# Designing a minibinder against a WYL domain-containing protein

Target, a WYL domain-containing protein from Gammaproteobacteria: MSGHEIMAQRITTIVAELYQHGFVSRLKLMDEFNISERTLYRDLNRLGDRIIHDGNGIYRLAPAYVKPISLNNLQSLVRIFDMEDVFPTKKILSQPDFTSLNIRSLPGDPQAKRMLECNYGLFDKAIRENQICEFHYKEKQRSVAPYKLINTKGVWYLGAVENGNVKGFQLAKIHWLKLKNEYFTPEPGIIQYFIEEDDVWFSMNKQIVHVKIAADVSYYFQRRRILPAQKTISQESNGDLIVQTEMAHENQLFPLLRYWLPNLIIISPVEIQRRFYQKLNQQITELKKQCNGTTFDNQQQE

Starting minibinder: MEITDSELQKVYEKAAEVTAEMGLELLQISYVDDKKGDRFVLLVKSSEGPFAILAIPARREGNRIYFILADREYVVEV

Modelled complex:
Amino acid sequence: MSGHEIMAQRITTIVAELYQHGFVSRLKLMDEFNISERTLYRDLNRLGDRIIHDGNGIYRLAPAYVKPISLNNLQSLVRIFDMEDVFPTKKILSQPDFTSLNIRSLPGDPQAKRMLECNYGLFDKAIRENQICEFHYKEKQRSVAPYKLINTKGVWYLGAVENGNVKGFQLAKIHWLKLKNEYFTPEPGIIQYFIEEDDVWFSMNKQIVHVKIAADVSYYFQRRRILPAQKTISQESNGDLIVQTEMAHENQLFPLLRYWLPNLIIISPVEIQRRFYQKLNQQITELKKQCNGTTFDNQQQE
Amino acid sequence: MEITDSELQKVYEKAAEVTAEMGLELLQISYVDDKKGDRFVLLVKSSEGPFAILAIPARREGNRIYFILADREYVVEV
């Protein structure tokens, strides 16, 4: 590797750290790269007005250069700092990057925005390095293999694997984040899942569910896909549709079925059908309990 | 190093004191352990706005956690 390539890799790392953590330390950089202060000063001088020295050996990004991180983090950082010419080939810049971001939906409050950006930067690092993360989430300590940062309807989530299950964790609810000195080998099937999935309902255990759609409403389901991964299997002589849908989680499918009651009927699997009816009964019971003087007329068969 | 949520909270409390002496409000702490060494990431707020700083290196000796922030070493009893 040429001296030019070694320097380019050092500068790229400094820039990545500035973007992920907001600053770098002189002592840390000299130790990390095993370089002299003169060499570090030369590297920092190449960054020019992109960095400011806060004193005490601390450097951070100048405000004009603070930008959100994108899926191609290395490529984005190189563009931000106009360093494409420093790299020996553009093949290094084209290496796959797991993450992709739209940050237009960041909070308007500057403090909340910066907290989200910090967590984002740390998870982006962990994803790129295949690093195990621990954190507190919904009153429990979690240990996960992070795969992708996903923005769904303006809310940022971490797509990760916990105990073999694909899950989504809302970034704003993550506390006490620890990036562990423990690594995982990304599984190709899970990588492929995240390439194809844009929704927060993450599950490798998608179940095929068959639903009969009453003829009275079949027109709506023929015009567009309403159920997850909806596929028409057949149409009965009376006009009823038999469709296949994929259920990643009950909360993905069951609300849709409730909206269309009684015109959508789960045909299979029988266990899913049974759970749906159990949850309907529970919800009716809760509504009756909360009914404050309002008459509730229930014709439901038990 | 291995560090529990309660131990990290004690590091947060010490770091909040140290950063307050620097005129900075500590908003969040995170811990990072990798082949580049142990460190804490401190999200702080100044009059110019929020930014992150590193407390590196970090190390543990029994029930004491040490870290260097802005070229000074600090210790936390955990």
């Amino acid at each position: 590797m040429s001296g030019h390539e070694i320097m380019a890799q050092r500068i790229t790392t400094i820039v990545a750290e500035l973007y992920q953590h907001g600053f770098v330390s002189r002592l840390k950089l000299m130790d990390e790269f095993n370089i002299s202060e003169r060499t570090l000063y030369r590297d920092l001088n190449r960054l020019g007005d992109r960095i400011i020295h806060d004193g005490n050996g601390i450097y951070r990004l100048a405000p004009a250069y603070v930008k959100p991180i994108s899926l191609n983090n290395l490529q984005s950082l190189v563009r931000i700092f106009d360093m494409e010419d420093v790299f020996p080939t553009k093949k290094i810049l084209s290496q796959p990057d797991f993450t992709s971001l739209n940050i237009r939906s960041l909070p308007g409050d500057p403090q909340a925005k910066r907290m989200l950006e910090c967590n984002y930067g740390l998870f982006d690092k962990a994803i790129r390095e295949n690093q195990i993360c621990e954190f507190h989430y919904k009153e429990k300590q979690r240990s996960v293999a992070p795969y992708k940062l996903i923005n769904t309807k303006g809310v940022w989530y971490l797509g990760a694997v916990e105990n073999g299950n694909v899950k989504g964790f809302q970034l704003a609810k993550i506390h006490w984040l620890k990036l562990k000195n423990e690594y995982f080998t990304p599984e190709p099937g899970i990588i492929q899942y995240f390439i194809e999935e844009d929704d927060v309902w993450f599950s490798m255990n998608k179940q095929i569910v068959h639903v009969k759609i009453a003829a009275d409403v079949s027109y709506y389901f023929q015009r567009r896909r309403i159920l997850p991964a909806q596929k028409t299997i057949s149409q009965e002589s009376n006009g009823d549709l038999i469709v296949q849908t994929e259920m990643a989680h009950e909360n993905q499918l069951f609300p849709l079925l409730r909206y269309w009651l009684p015109n959508l009927i789960i045909i299979s699997p029988v266990e899913i059908q049974r759970r749906f009816y159990q949850k309907l009964n529970q919800q009716i019971t809760e509504l009756k309990k909360q009914c404050n003087g309002t008459t509730f007329d229930n014709q439901q068969q038990e | 190093m291995e560090i529990t949520d309660s131990e990290l909270q004690k590091v947060y409390e010490k770091a909040a004191e140290v950063t307050a002496e620097m005129g900075l409000e500590l908003l969040q702490i995170s811990y990072v352990d990798d082949k580049k060494g142990d460190r804490f990431v401190l999200l702080v707020k100044s009059s110019e706005g929020p930014f992150a700083i590193l407390a590196i290196p970090a190390r543990r000796e029994g029930n004491r956690i040490y870290f260097i922030l802005a070229d000074r070493e600090y210790v936390v009893e955990v």

All complexes here were modeled, and all binding outcomes were predicted from those models rather than measured.

## The edge strand and its neighbors

The first mutant combined Y31I, R39E and I53V and was strongly favored by the calculation. Binder I31 kept tyrosine's backbone hydrogen bonds to target L177 and L179 and its packing on K178. R39E removed a positive charge near target K125, although the glutamate found no steady partner. The pose shifted: binder position 53 left target F23 to graze L77 and V78, binder S30 settled against target L177, and binder F51 met target Q111 and R114. No single substitution could be credited, and all three went into the new baseline.

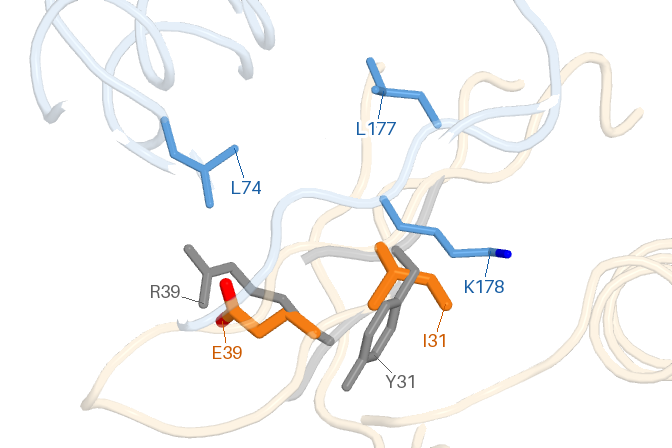
Y31I and R39E near target L74, L177 and K178, with old side chains gray, new ones orange and target residues blue. In every panel, a dashed line is a polar contact in that particular model; the text follows the consensus of the predictions, so the two can differ.

D33L, E39I and L54M together were predicted to be highly deleterious. No reliable complex emerged. In the baseline, binder D33 had hydrogen-bonded through its backbone to target Q131, L179 and N181, while binder E39 and L54 had made little or no contact. Leucine may have suited the polar surroundings of position 33 poorly, but the cause was not isolated.

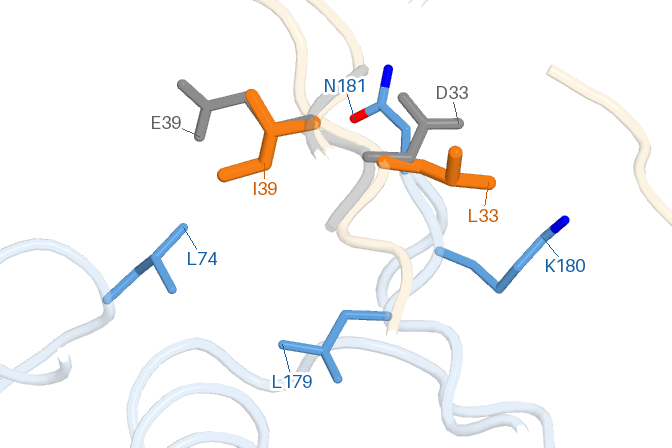
D33L and E39I overlaid on the baseline pose, with target L74, L179, K180 and N181.

The calculation also strongly disfavored D34I, F51L and V53W. The model could not place this mutant with confidence. Binder F51 had rested on target P110, Q111 and R114, whereas binder D34 and V53 had only brushed the target. A smaller side chain at 51 could have lost packing, and a tryptophan at 53 could have crowded the interface.

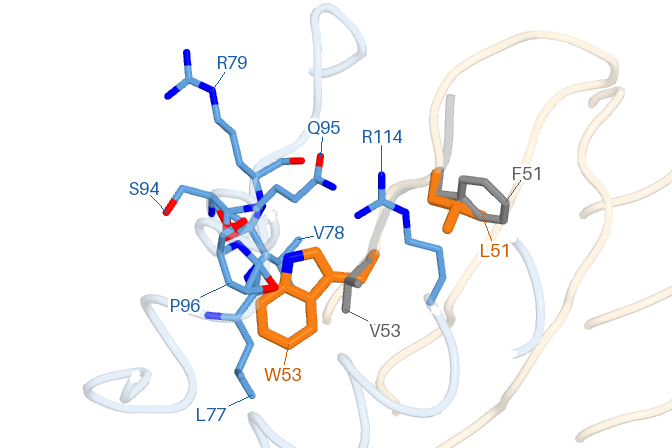
V53W and F51L overlaid on the baseline pose, with target residues including L77, V78 and R114.

A mutant carrying D5N, Q28P and A70G was predicted to be severely deleterious. Its pose was uncertain, but the old contacts suggested two reasons. Binder D5 had hydrogen-bonded to target H136, packed on W176 and formed a salt bridge with K178, which neutral asparagine could not preserve. Binder Q28 had packed on target M115 and hydrogen-bonded to N119; proline lacks that side-chain amide and tends to disrupt strands. Binder A70 had no steady contact.

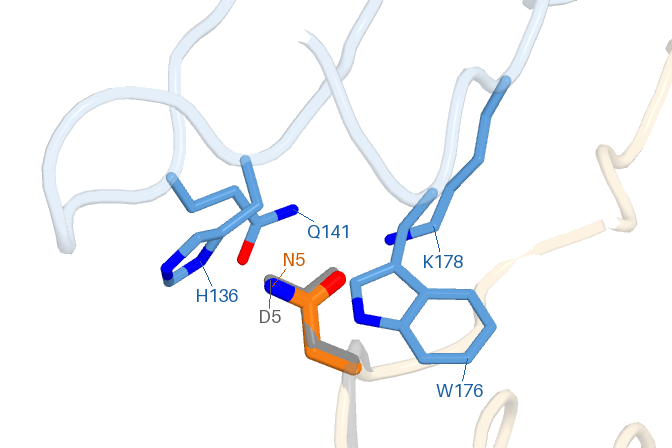
D5N overlaid on the baseline pose, with target H136, Q141, W176 and K178.

## Strand 3 and the target's P110–R114 patch

V32F, K36T and F51Y were heavily disfavored as a set. No dependable binding mode was found. Binder V32 had packed against target L179, where phenylalanine might have been too large, and binder K36 had no steady partner. F51Y kept the ring that had lain on target P110, Q111 and R114, but added a hydroxyl that might have been hard to accommodate.

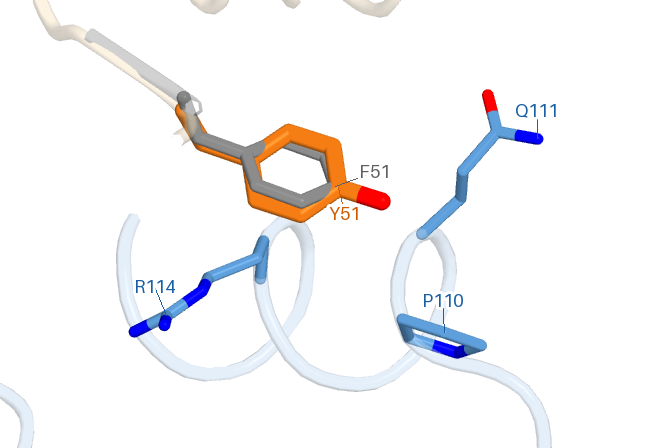
F51Y overlaid on the baseline pose, with target P110, Q111 and R114.

For F51L with I68L and A70V, the predicted effect was strongly deleterious. The binder's placement was again unresolved. Only binder F51 had made steady target contacts, so suspicion fell on the loss of its flat ring, which could lie against proline and the long glutamine and arginine side chains. The other substitutions could still have disturbed the binder's own fold.

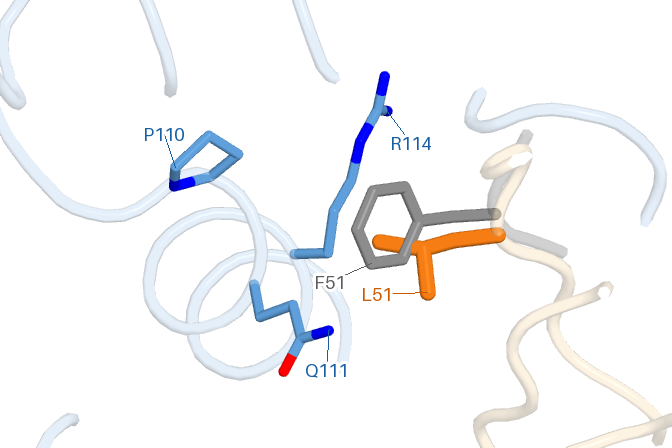
F51L with target P110, Q111 and R114.

Next came F51K, A52L and D71E, which the calculation disfavored by a wide margin. There was no trustworthy pose to inspect. Lysine at binder position 51 would have replaced aromatic packing with a positive charge near target R114, a plausible penalty. Neither binder A52 nor D71 had held a steady contact in the baseline.

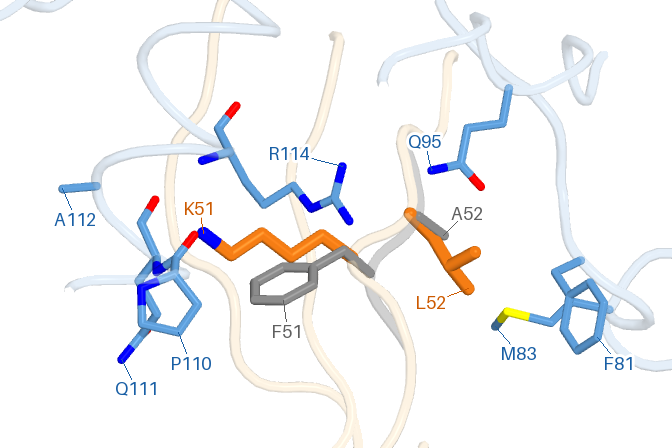
F51K and A52L overlaid on the baseline pose, with target residues including F81, P110, Q111 and R114.

## The W176 patch and the face of the sheet

Y12F, D33S and V53I were predicted to be very deleterious in combination. The pose shifted, yet binder F12 still packed on target W176, and binder S33 kept the aspartate's backbone hydrogen bonds and its packing on target K180 and N181. Binder I53 lay against target C118, whereas valine had skimmed L77 and V78. These contacts did not explain so large a drop.

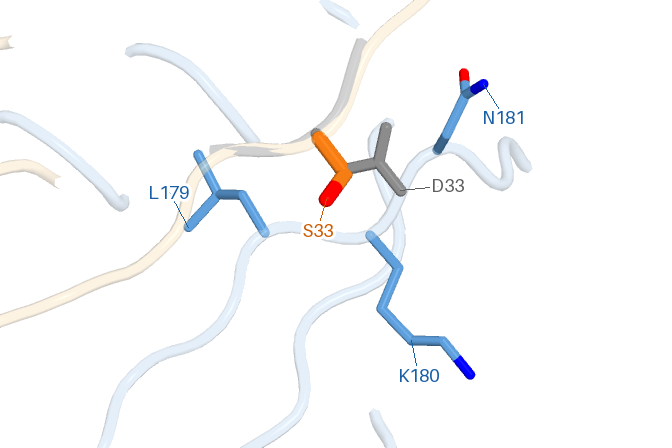
D33S with target L179, K180 and N181, the old binder overlaid on the new pose.

The mutant with L24I, L43F and F51L was disfavored, though less severely. Binder position 43 moved from target R114 and M115 to C118 and L122, and position 51 moved from target P110, Q111 and R114 to E117 and C118. Binder Q28 also lost target M115, while position 24 stayed out of contact. Exchanging large and small side chains at 43 and 51 appeared to slide the sheet along the target helix into a poorer fit.

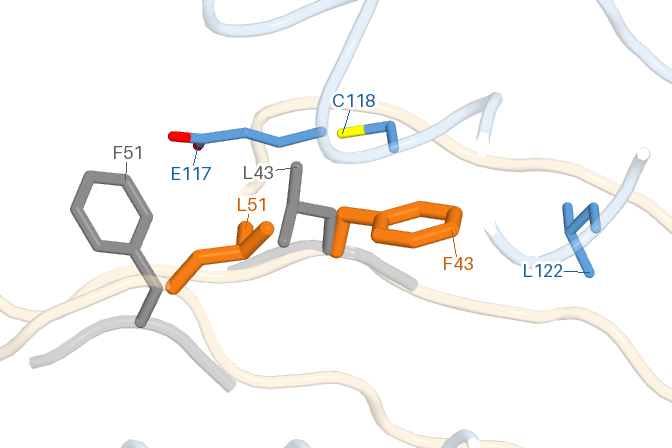
F51L and L43F with target E117, C118 and L122, the old binder overlaid on the new pose.

E39R alone was predicted to be highly beneficial. Binder E39 had lacked a steady partner, while arginine just reached target D82 in a shifted pose. Attraction to that aspartate may have helped, although so light a contact hardly accounted for the whole gain. Because this restored the starting residue, the first mutant's advantage probably came from Y31I, I53V or both. R39 was carried into the new baseline.

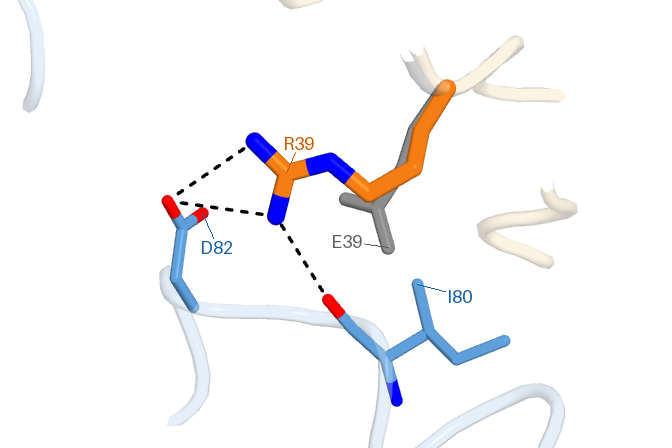
E39R with target I80 and D82, the old binder overlaid on the new pose.

Combining F51Y, A52L and A55F gave a mutant that was strongly disfavored. Modeling produced no convincing complex. Binder F51 had still been lying on target P110, Q111 and R114, binder A52 had no steady contact, and binder A55 had grazed target F81. Enlarging all three positions may have overfilled the space between sheet and target or strained the binder itself.

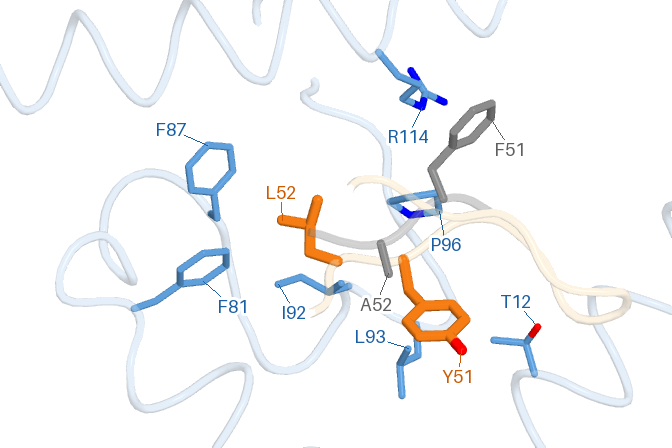
F51Y and A52L overlaid on the baseline pose, with target residues including F87, I92, L93 and R114.

## The backbone pairing along target L177–N181

I31V, K45R and V53I were predicted to be neutral overall, so the baseline stayed. Binder V31 preserved the backbone pairing with target L177 and L179 and the packing on K178. Binder R45, like the lysine, only brushed target Q111. In the shifted pose, binder position 53 traded target F87 for C118, and binder I3 lost its backbone hydrogen bond to target K178. Isoleucine at 53 was thus tolerated in this setting.

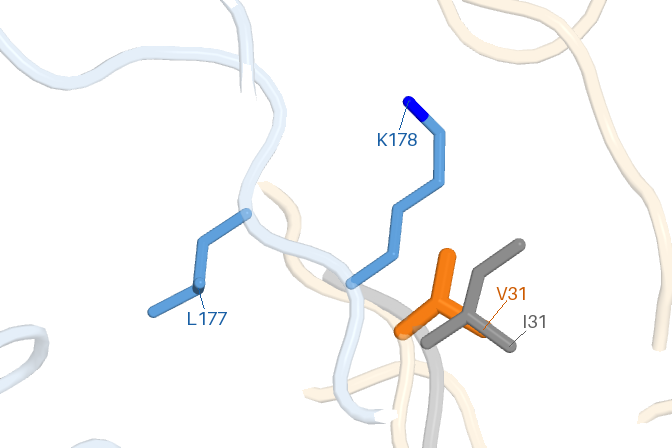
I31V with target L177 and K178.

The calculation neither favored nor disfavored I31F on its own, and it was not kept. Binder F31 made the same backbone hydrogen bonds and still lay against target K178. As the pose adjusted, binder L8 gained packing on that lysine and binder I3 lost its hydrogen bond to it. Position 31 seemed to work mainly through its backbone, leaving some freedom in side-chain size.

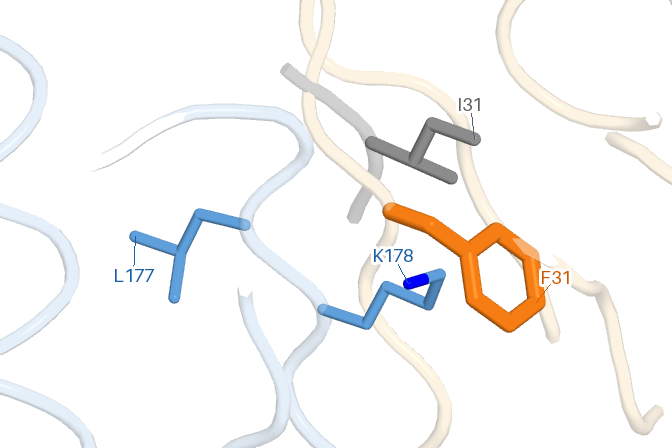
I31F with target L177 and K178.

E21R, D33S and P50E were together predicted to be beneficial, and this mutant became the baseline. Binder S33 retained the backbone hydrogen bonds to target Q131, L179 and N181 and added packing on K180. The pose shifted, with binder L8 gaining contact with target K178 and binder I3 losing its hydrogen bond there. Binder positions 21 and 50 had no steady contacts before or after, so the source of the gain was unclear. D33S had also appeared in the disfavored mutant with Y12F and V53I, so its value could not be separated from its company.

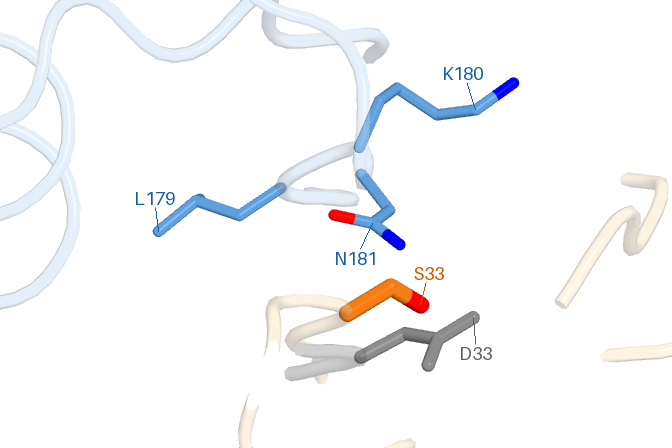
D33S with target L179, K180 and N181.

On this updated baseline, I31F was again predicted to be neutral and was left out. The pairing with target L177 and L179 and the packing on K178 survived. A shift in pose took binder V32 off target M83 and binder S33 off target K180, with no clear predicted cost.

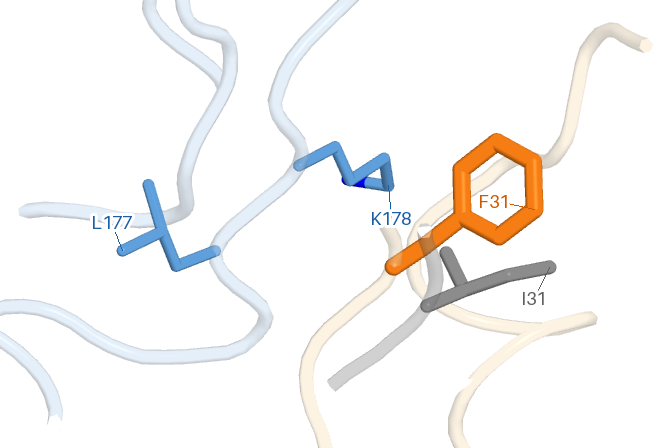
I31F with target L177 and K178.

## The sheet against the target's helices and M83–F87 loop

A large deleterious effect was predicted for S30M, F51Q and A52Y. The complex could not be modeled with confidence. Binder S30 had packed on target L177 and binder A52 had lightly touched target I92 and L93, so larger residues might not have fitted at either site. Glutamine also removed the binder's aromatic ring from target P110, Q111 and R114.

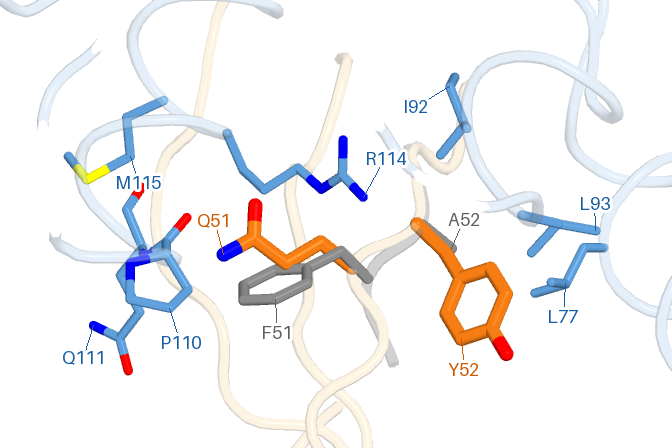
S30M's companion substitutions F51Q and A52Y overlaid on the baseline pose, with target residues including I92, L93, P110 and R114.

I29V, L43E and A55L were strongly disfavored by the calculation. The shorter binder V29 scarcely reached target W176, on which isoleucine had packed. Binder E43 stayed against target R114 but exchanged packing on M115 for a hydrogen bond to its backbone. Binder position 55 moved from target M83 to F87, and binder V32 also lost M83 as the pose shifted. Poorer hydrophobic packing and a charge placed in a nonpolar spot were plausible causes.

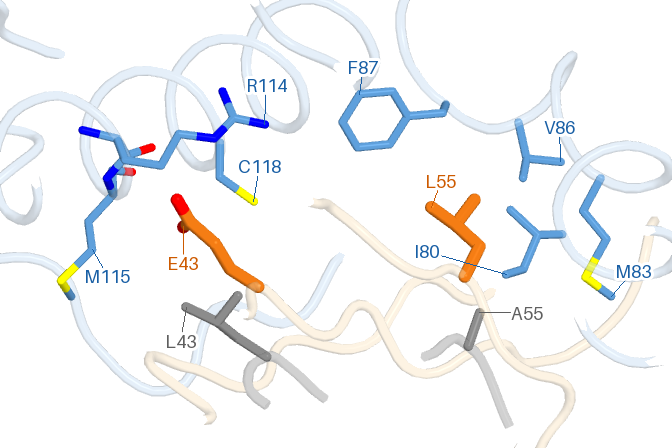
A55L and L43E with target residues including M83, F87, R114 and M115.

## What the target wants from a binder

The best design was the baseline established by E21R, D33S and P50E, which also carried Y31I and I53V. It had a confidently modeled interface and was strongly favored over the starting design.

Final sequence: MEITDSELQKVYEKAAEVTARMGLELLQISIVSDKKGDRFVLLVKSSEGEFAVLAIPARREGNRIYFILADREYVVEV

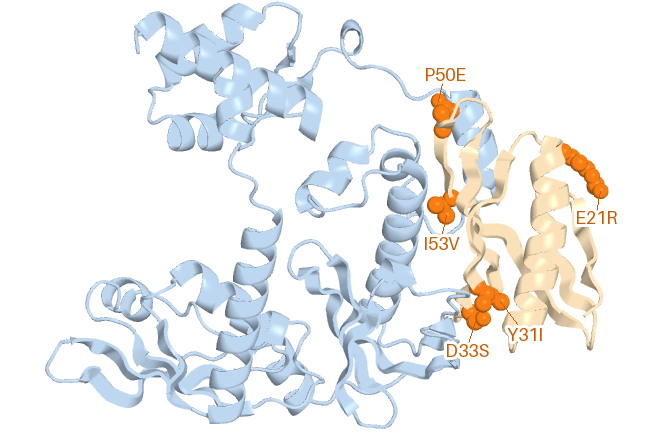
The whole final complex, with the target pale blue, the binder pale orange and side chains that differ from the start as orange spheres.

The predictions favored an edge strand whose backbone, at binder positions 31 and 33, paired with target L177, L179 and N181. Isoleucine, valine and phenylalanine were all tolerated at 31, and serine or aspartate supported the pairing at 33. Beside that strand, binder D5, L8, Q9, Y12 and I29 gathered around target W176, with D5 also engaging target H136 and K178.

Across the sheet, the favored design placed binder L43 on target R114 and M115, and F51 on target P110, Q111 and R114. Every mutant that replaced F51 was disfavored, although each carried other substitutions too. Compact nonpolar residues, binder V32, V41, V53 and A55, covered the target patch formed by M83, F87 and I92.

Among polar positions, the clearest predicted preference was arginine over glutamate at binder position 39, which in the final model formed a salt bridge with target D82. Binder E2 and D71 paired with target K180 and R79, and binder Q28 hydrogen-bonded to target N119. Binder D34 formed a salt bridge with target K125 but also sat near the like-charged E129.

With the caution that these substitutions were tested in combinations, the predictions argued against losing F51, adding bulk at binder positions 32, 52 or 55, putting tryptophan at 53, placing a charge or ring at 43, introducing proline into the edge strand, and trimming or neutralizing the side chains around target W176.